# Side-chain substitutions in a nanobody against ArsD

The target was ArsD, the arsenite efflux transporter metallochaperone of an unclassified Fusobacterium.

Target sequence: MKKISIFEPPLSNATGGCGVIVNPELLRITGIISALRNKGIEAERYNYVIDFKKFEENSIVKDFIEKNGVEKLPLVLVEDKIVKAGGYPTKEEILEWLGVSEEF

Starting nanobody, numbered sequentially along the chain: QVQLQESGGGLVQPGGSLRLSCAASGSIGRVLGVGWYRQTPGNQRELVATIDSFNYKKYADSLKGRFTISRENAENTVYLQMNSLKPEDTAIYYCKYVVVDEDNNELDYWGQGTQVTVSS

A model of the two together, with the target as the first chain:
């Protein structure tokens, strides 16, 4: 079964984050990832600050950030292939990429 | 605690070059990125250039390739090569390190600044 990985930007104060802006996309993707895992699908999220080693060891991710910067994250990979950059995936996109026609 | 030493500023004629350096010392956590900023009296600091952990470089649009940021990992030092200097480049230049401490907090450290003066 295919693996999906999401490489996420820092939750940094670079734009004034002492007051954390609640991002509805983070709530939505948390639910989608939980649902995928409940179905036995390998789904991972990596944070640039907390999981830096995961970014560093992946040459595709490293090359992407070197060329585009962290502002072009999140980066979505399926089986080591970039399928989306600059936004979190929808449920429909994930189903298409994984080749799963089953509803959640 | 990170301590920053900026150097390389001074007085230069138009068309000349300077190389600024910013050496970081102390308990240097993981560096997310380093930037150079400049400030003239009565104005806010403005971005000049940044370089991140993966060598992504970003420059202020107005510099048009006259400045180059680079990093020497072995020396924990970041440089700003400034070519074709103009009187409008006269400013105090500051480096900023963005680091991650042991608790995964992002922290900003600023240098004291180095004066660059381009005579007319």
């Amino acid at each position: 079964m295919k693996k999906i990985s999401i490489f996420e930007p820092p939750l940094s104060n670079a734009t004034g984050g002492c007051g954390v802006i609640v991002n509805p996309e983070l709530l939505r993707i948390t639910g989608i990832i939980s649902a995928l895992r409940n179905k036995g699908i390998e789904a991972e999220r990596y944070n640039y600050v907390i999981d830096f080693k995961k970014f560093e060891e992946n040459s595709i991710v490293k090359d992407f950030i070197e060329k585009n910067g962290v502002e072009k994250l999140p980066l979505v990979l399926v089986e080591d292939k970039i399928v989306k950059a600059g936004g979190y995936p929808t449920k429909e996109e994930i189903l298409e990429w994984l080749g799963v026609s089953e509803e959640f | 605690q990170v301590q920053l030493q900026e150097s390389g500023g001074g007085l230069v004629q138009p068309g000349g070059s300077l190389r600024l350096s910013c050496a970081a010392s102390g308990s240097i956590g993981r560096v997310l990125g380093v930037g150079w900023y400049r400030q003239t009296p009565g104005n806010q600091r403005e971005l000049v250039a940044t370089i991140d952990s993966f060598n992504y470089k970003k420059y202020a649009d107005s510099l048009k390739g006259r400045f180059t940021i680079s990093r020497e990992n072995a020396e924990n030092t970041v440089y700003l090569q400034m070519n074709s200097l103009k009187p409008e480049d006269t400013a105090i230049y500051y480096c900023k390190y963005v680091v991650v401490d042991e608790d995964n907090n992002e922290l900003d450290y600023w240098g004291q600044g180095t004066q660059v003066t381009v005579s007319s």

All structures and binding outcomes here were computed, and none was measured in an experiment.

## Candidate 1

R30M with S53D was predicted to weaken binding. The binder's Arg30, in CDR1, had hydrogen-bonded to the backbone of target Val49 and, like Ser53 in CDR2, rested against target Phe52. Methionine cannot donate that bond, and aspartate brings charge beside an aromatic ring. Either might have mattered, but no reliable binding pose emerged.

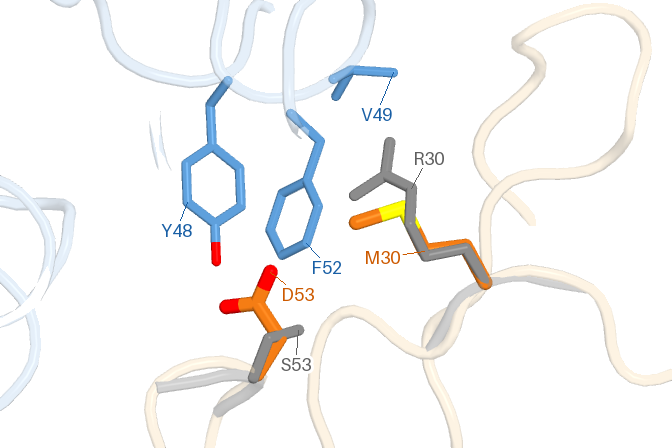
R30M and S53D overlaid on the parent pose near target Tyr48, Val49 and Phe52, with old side chains gray, new ones orange and target residues blue. Dashes in these pictures mark polar contacts in a single prediction; only those that persist from model to model count as bonds in the text.

## Candidate 2

With S53A and N104D, predicted affinity fell. Binder Ser53 lost its hydroxyl beside target Phe52, while Asn104 in CDR3, which had grazed target Val49 and Ile50, acquired a charge. That charge may have suited its nonpolar neighbors poorly, although the pose was too uncertain to tell.

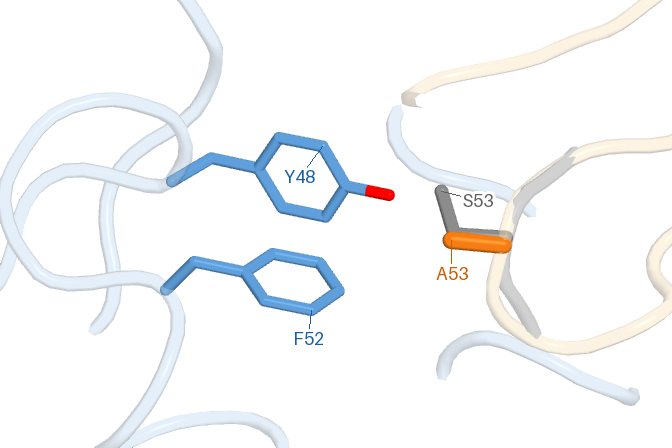
S53A beside target Tyr48 and Phe52.

## Candidate 3

The combination of R30W, F54Q and N104K was computed to be unfavorable and gave no dependable pose. Binder Phe54, in CDR2, had packed against target Tyr48, Phe52, Phe55, Glu56, Lys62, Ile65 and Glu66. Polar glutamine seemed a poor match for this largely helical, aromatic-rich patch, though the other substitutions could have contributed.

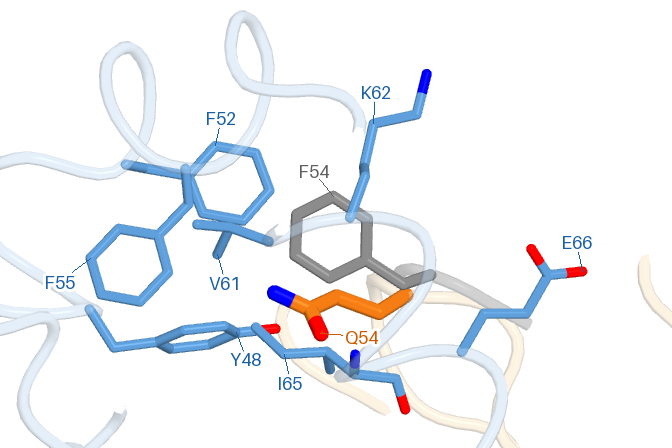
F54Q overlaid on the parent pose among target Tyr48, Phe52, Phe55 and Ile65.

## Candidate 4

R30Y and F54W brought a predicted loss, with no convincing placement of the binder. Tryptophan preserved aromatic character but may have been too bulky for the space between target Phe52 and Ile65. Tyrosine also displaced the arginine that had bonded to target Val49.

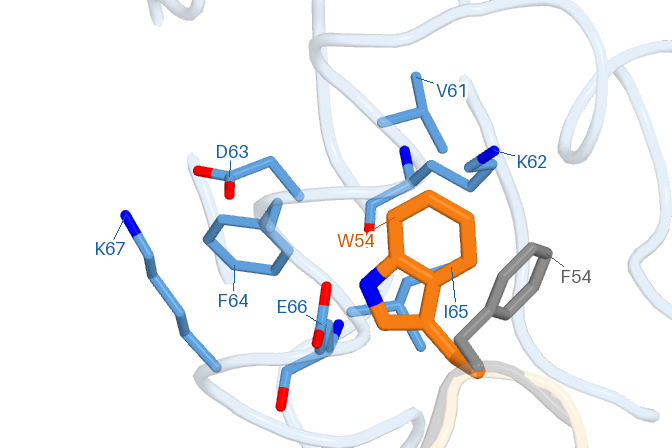
F54W overlaid on the parent pose near target Lys62, Ile65 and Glu66.

## Candidate 5

Together, L32M, F54G and E106Y were predicted to be harmful. Binder Leu32 in CDR1 had touched target Tyr48, and Glu106 in CDR3 had touched target Val49. Glycine removed the entire ring at binder position 54, plausibly the greatest cost, but the unresolved pose left this open.

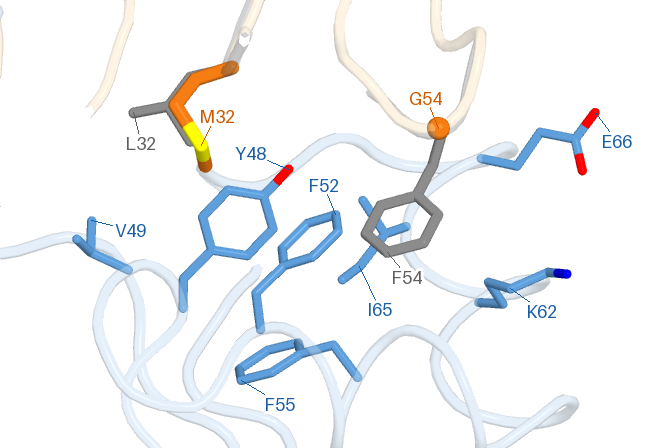
F54G and L32M overlaid on the parent pose near target Tyr48, Phe52 and Phe55.

## Candidate 6

N104G with E106Y lowered predicted affinity. Both altered CDR3 near target Val49, one removing a side chain and the other exchanging a carboxylate for a large ring. Without a trustworthy pose, their effects could not be separated.

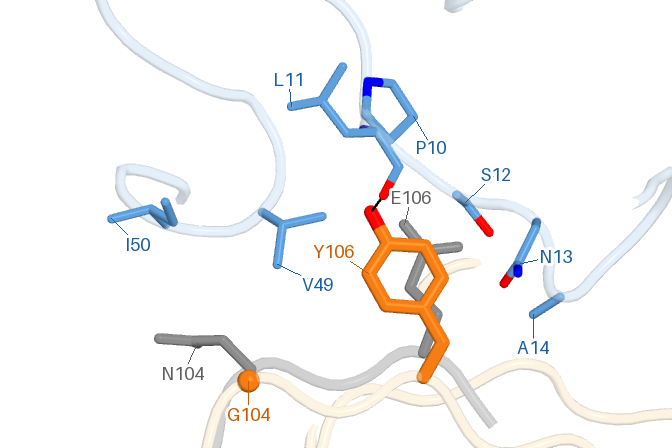
E106Y and N104G near target Ser12, Val49 and Ile50.

## Candidate 7

D52E was predicted to strengthen binding greatly. Binder Asp52, in CDR2, had only brushed target Ile65 and Val70. Glutamate packed against target Gly69 and Val70 and formed a hydrogen bond to the Val70 backbone. The charge was unchanged, so the extra methylene probably gave the carboxylate the reach it needed. This design became the parent sequence.

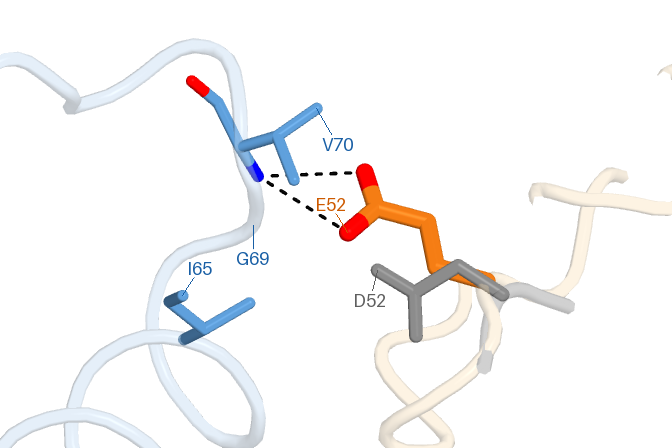
D52E beside target Ile65, Gly69 and Val70.

## Candidate 8

Predicted affinity fell sharply with S53R, F54W and N55T. Binder Asn55 had made no lasting contact, but the other substitutions enlarged adjacent residues that both lay against target Phe52. Crowding was a possible cause, though no credible pose was obtained.

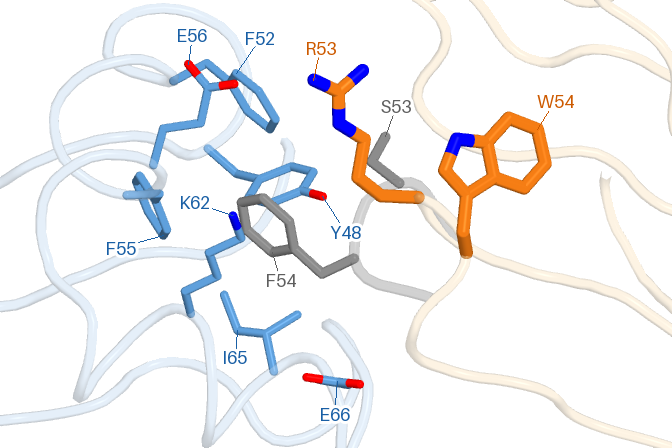
F54W and S53R overlaid on the parent pose near target Tyr48, Phe52 and Phe55.

## Candidate 9

E52D and S53P produced a large predicted loss. Binder Pro53 still packed against target Phe52, but Asp52 gave up the backbone hydrogen bond and only skimmed target Tyr48, Ile65 and Val70. This agreed with the need for reach inferred from candidate 7, although proline may also have strained the loop.

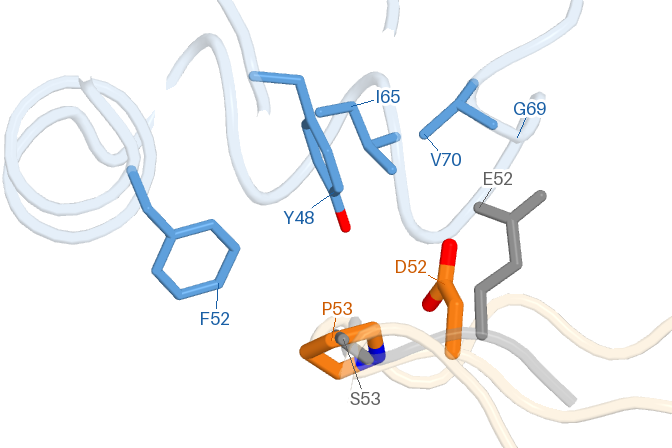
E52D and S53P near target Phe52, Gly69 and Val70.

## Candidate 10

R30G, F54Y and Y56K were computed to be highly unfavorable as a set, and the pose became uncertain. Binder Tyr56, in CDR2, had lain across target Glu66, Lys67, Asn68 and Gly69, where a helix gives way to a loop. Lysine lacked its flat surface, while the accompanying substitutions removed the binder's Arg30 side chain and added a hydroxyl to its Phe54 ring.

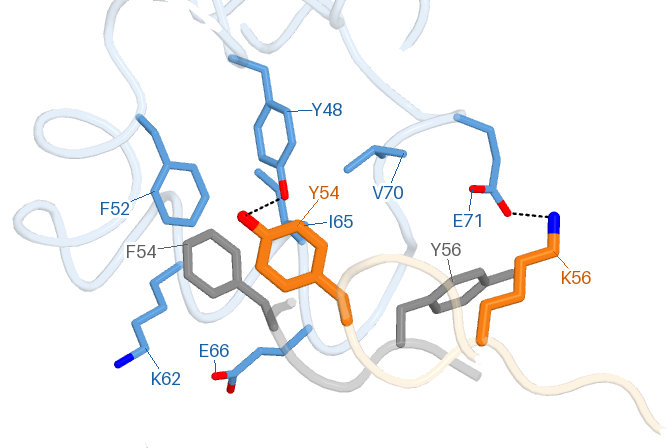
F54Y and Y56K near target Phe52, Ile65, Glu66 and Glu71.

## Candidate 11

L32F, S53D and N104Q were predicted to weaken binding, and the nanobody adopted a different pose. Binder residue 32 left target Tyr48 for Leu11, Asn47 and Ile50, and Asp53 made no steady contact. Binder Asn104 had by now packed against target Val49 and Ile50, whereas Gln104 merely grazed target Ser12, Gly17 and Gly19. The new contacts apparently failed to replace the old.

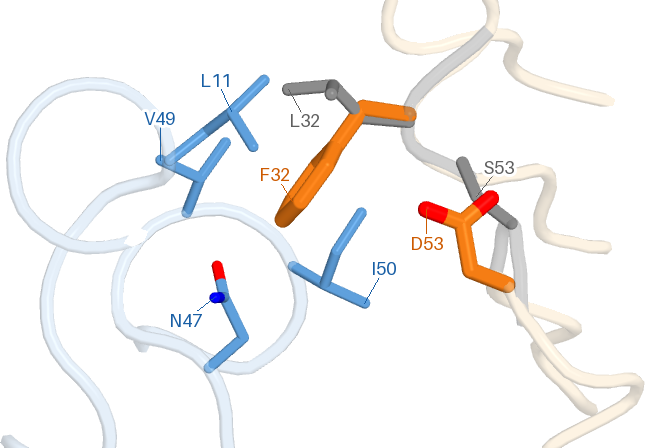
L32F and S53D near target Leu11, Asn47 and Ile50, with the old binder overlaid on the new pose.

## Candidate 12

With E52L and F54Y, predicted affinity dropped steeply and no pose was well supported. Leucine could not make the side-chain hydrogen bond to target Val70. Tyrosine again introduced a hydroxyl near target Phe55 and Ile65, so either substitution could have been responsible.

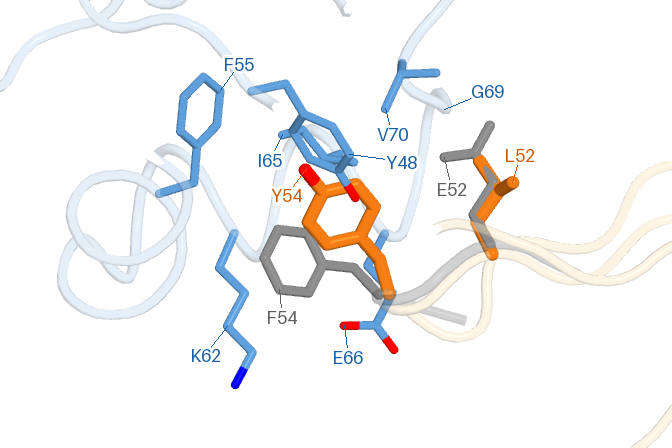
F54Y and E52L overlaid on the parent pose near target Phe55, Ile65 and Val70.

## Candidate 13

Y56L alone was predicted to be very harmful. Removing the tyrosine that had covered target Glu66 through Gly69 was enough to leave the binder without a settled pose. Hydrophobicity alone seemed insufficient here: this polar helix end may have needed the broad ring, its hydroxyl or both.

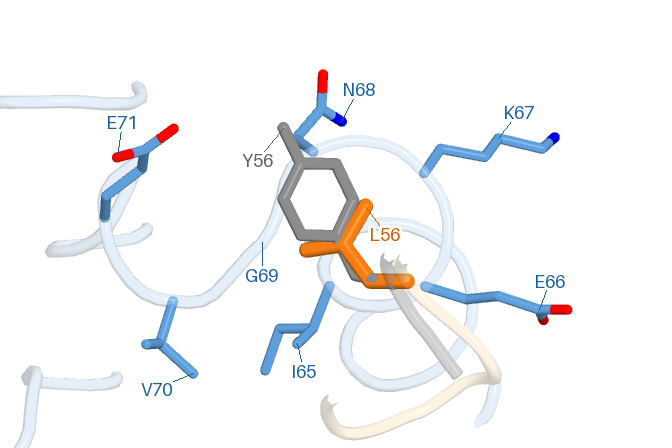
Y56L overlaid on the parent pose beside target Glu66, Lys67, Asn68 and Gly69.

## Candidate 14

G33L with V34A raised predicted affinity. Neither CDR1 position touched the target consistently before or after, so contacts did not explain the result. An effect on the binder's own packing or loop shape was possible. Both substitutions entered the parent sequence.

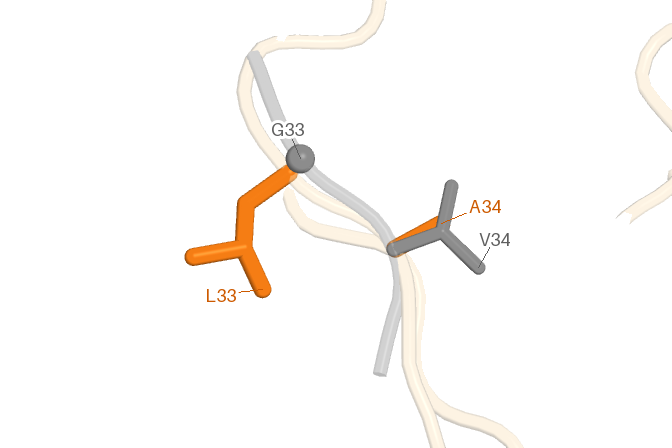
G33L and V34A, with no target residue close enough to be drawn.

## Candidate 15

G29K, S53A and N55G gave a predicted gain and were carried into the parent sequence. Binder residue 29 remained clear of the target, Ala53 kept the contact with target Phe52, and Gly55 grazed target Glu66 as asparagine had. Binder Arg30 lost its hydrogen bond to target Val49, and Asn104 lost its packing there.

The contacts therefore did not account for the gain, though glycine may have eased the CDR2 turn. S53A had also appeared in candidate 2, suggesting that the earlier loss depended on N104D or on the surrounding sequence.

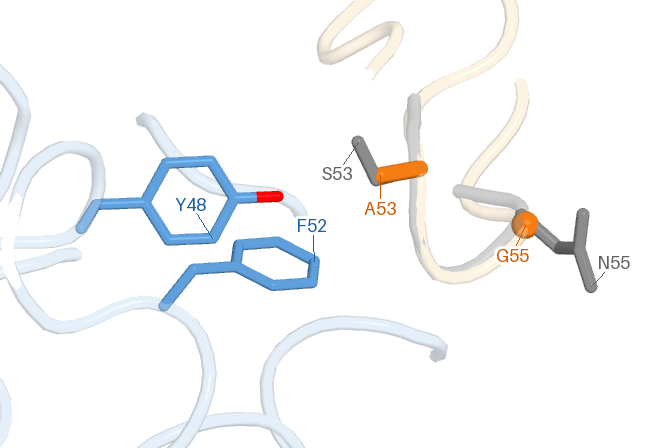
S53A and N55G near target Tyr48 and Phe52.

## Candidate 16

K29Y was predicted to be harmless, leaving binding about the same. Neither side chain engaged the target steadily, which probably explained the tolerance. The parent sequence kept Lys29.

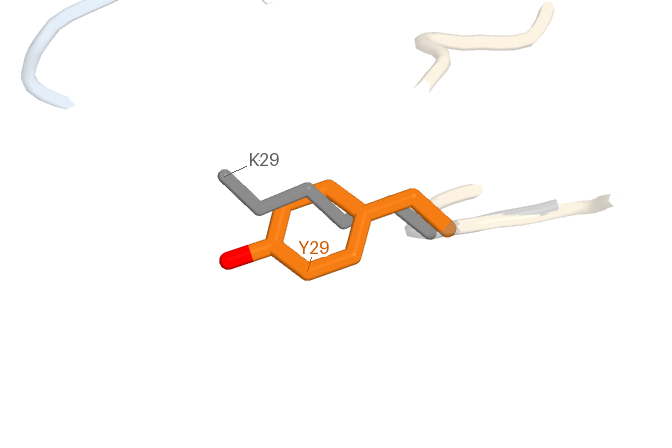
K29Y, with no target residue close enough to be drawn.

## Candidate 17

F54N and Y56K were predicted to weaken binding severely. They replaced both CDR2 rings, which had covered the target's aromatic patch and adjoining helix end, with polar side chains. No reliable pose remained, consistent with the loss of that packing.

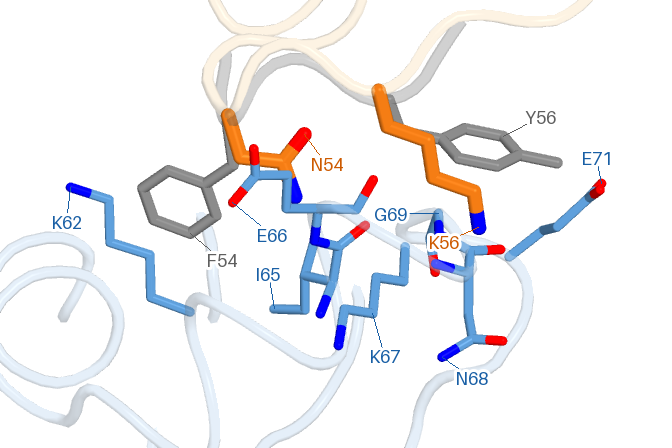
F54N and Y56K overlaid on the parent pose near target Lys62, Ile65, Glu66 and Gly69.

## The final design and the target's preferences

Candidate 15 was the best design, with far stronger predicted binding than the starting nanobody and a confidently modelled interface. It carried G29K, G33L, V34A, D52E, S53A and N55G.

Final sequence: QVQLQESGGGLVQPGGSLRLSCAASGSIKRVLLAGWYRQTPGNQRELVATIEAFGYKKYADSLKGRFTISRENAENTVYLQMNSLKPEDTAIYYCKYVVVDEDNNELDYWGQGTQVTVSS

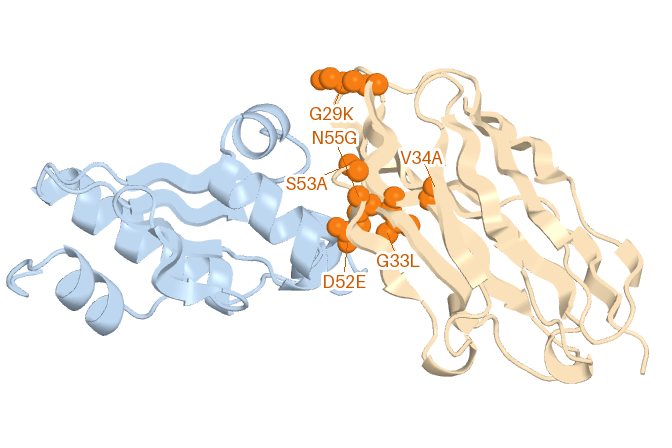
The final complex, with the target pale blue, the binder pale orange and side chains that differ from the start as orange spheres.

The predictions favored an interface built around CDR2. Binder position 52 was best served by glutamate, long enough to hydrogen-bond to the target's Val70 backbone, and position 56 by tyrosine across the helix end. Phenylalanine at position 54 suited the patch around target Tyr48, Phe52, Phe55 and Ile65. Every candidate that replaced it fared worse, although each carried other substitutions. Small, uncharged alanine or serine fitted position 53.

Around this core, binder Arg30 packed against target Phe52, Leu32 against target Tyr48 and Phe52, and Val100 against target Val49. Binder Lys58 formed a salt bridge with target Glu71, and Glu106 hydrogen-bonded to target Ser12. None of these supporting positions was tested alone.

The predictions argued against shortening the binder's Glu52 or exchanging its Tyr56 for leucine. Less directly, they disfavored replacing its Phe54 or putting charge or bulk at position 53.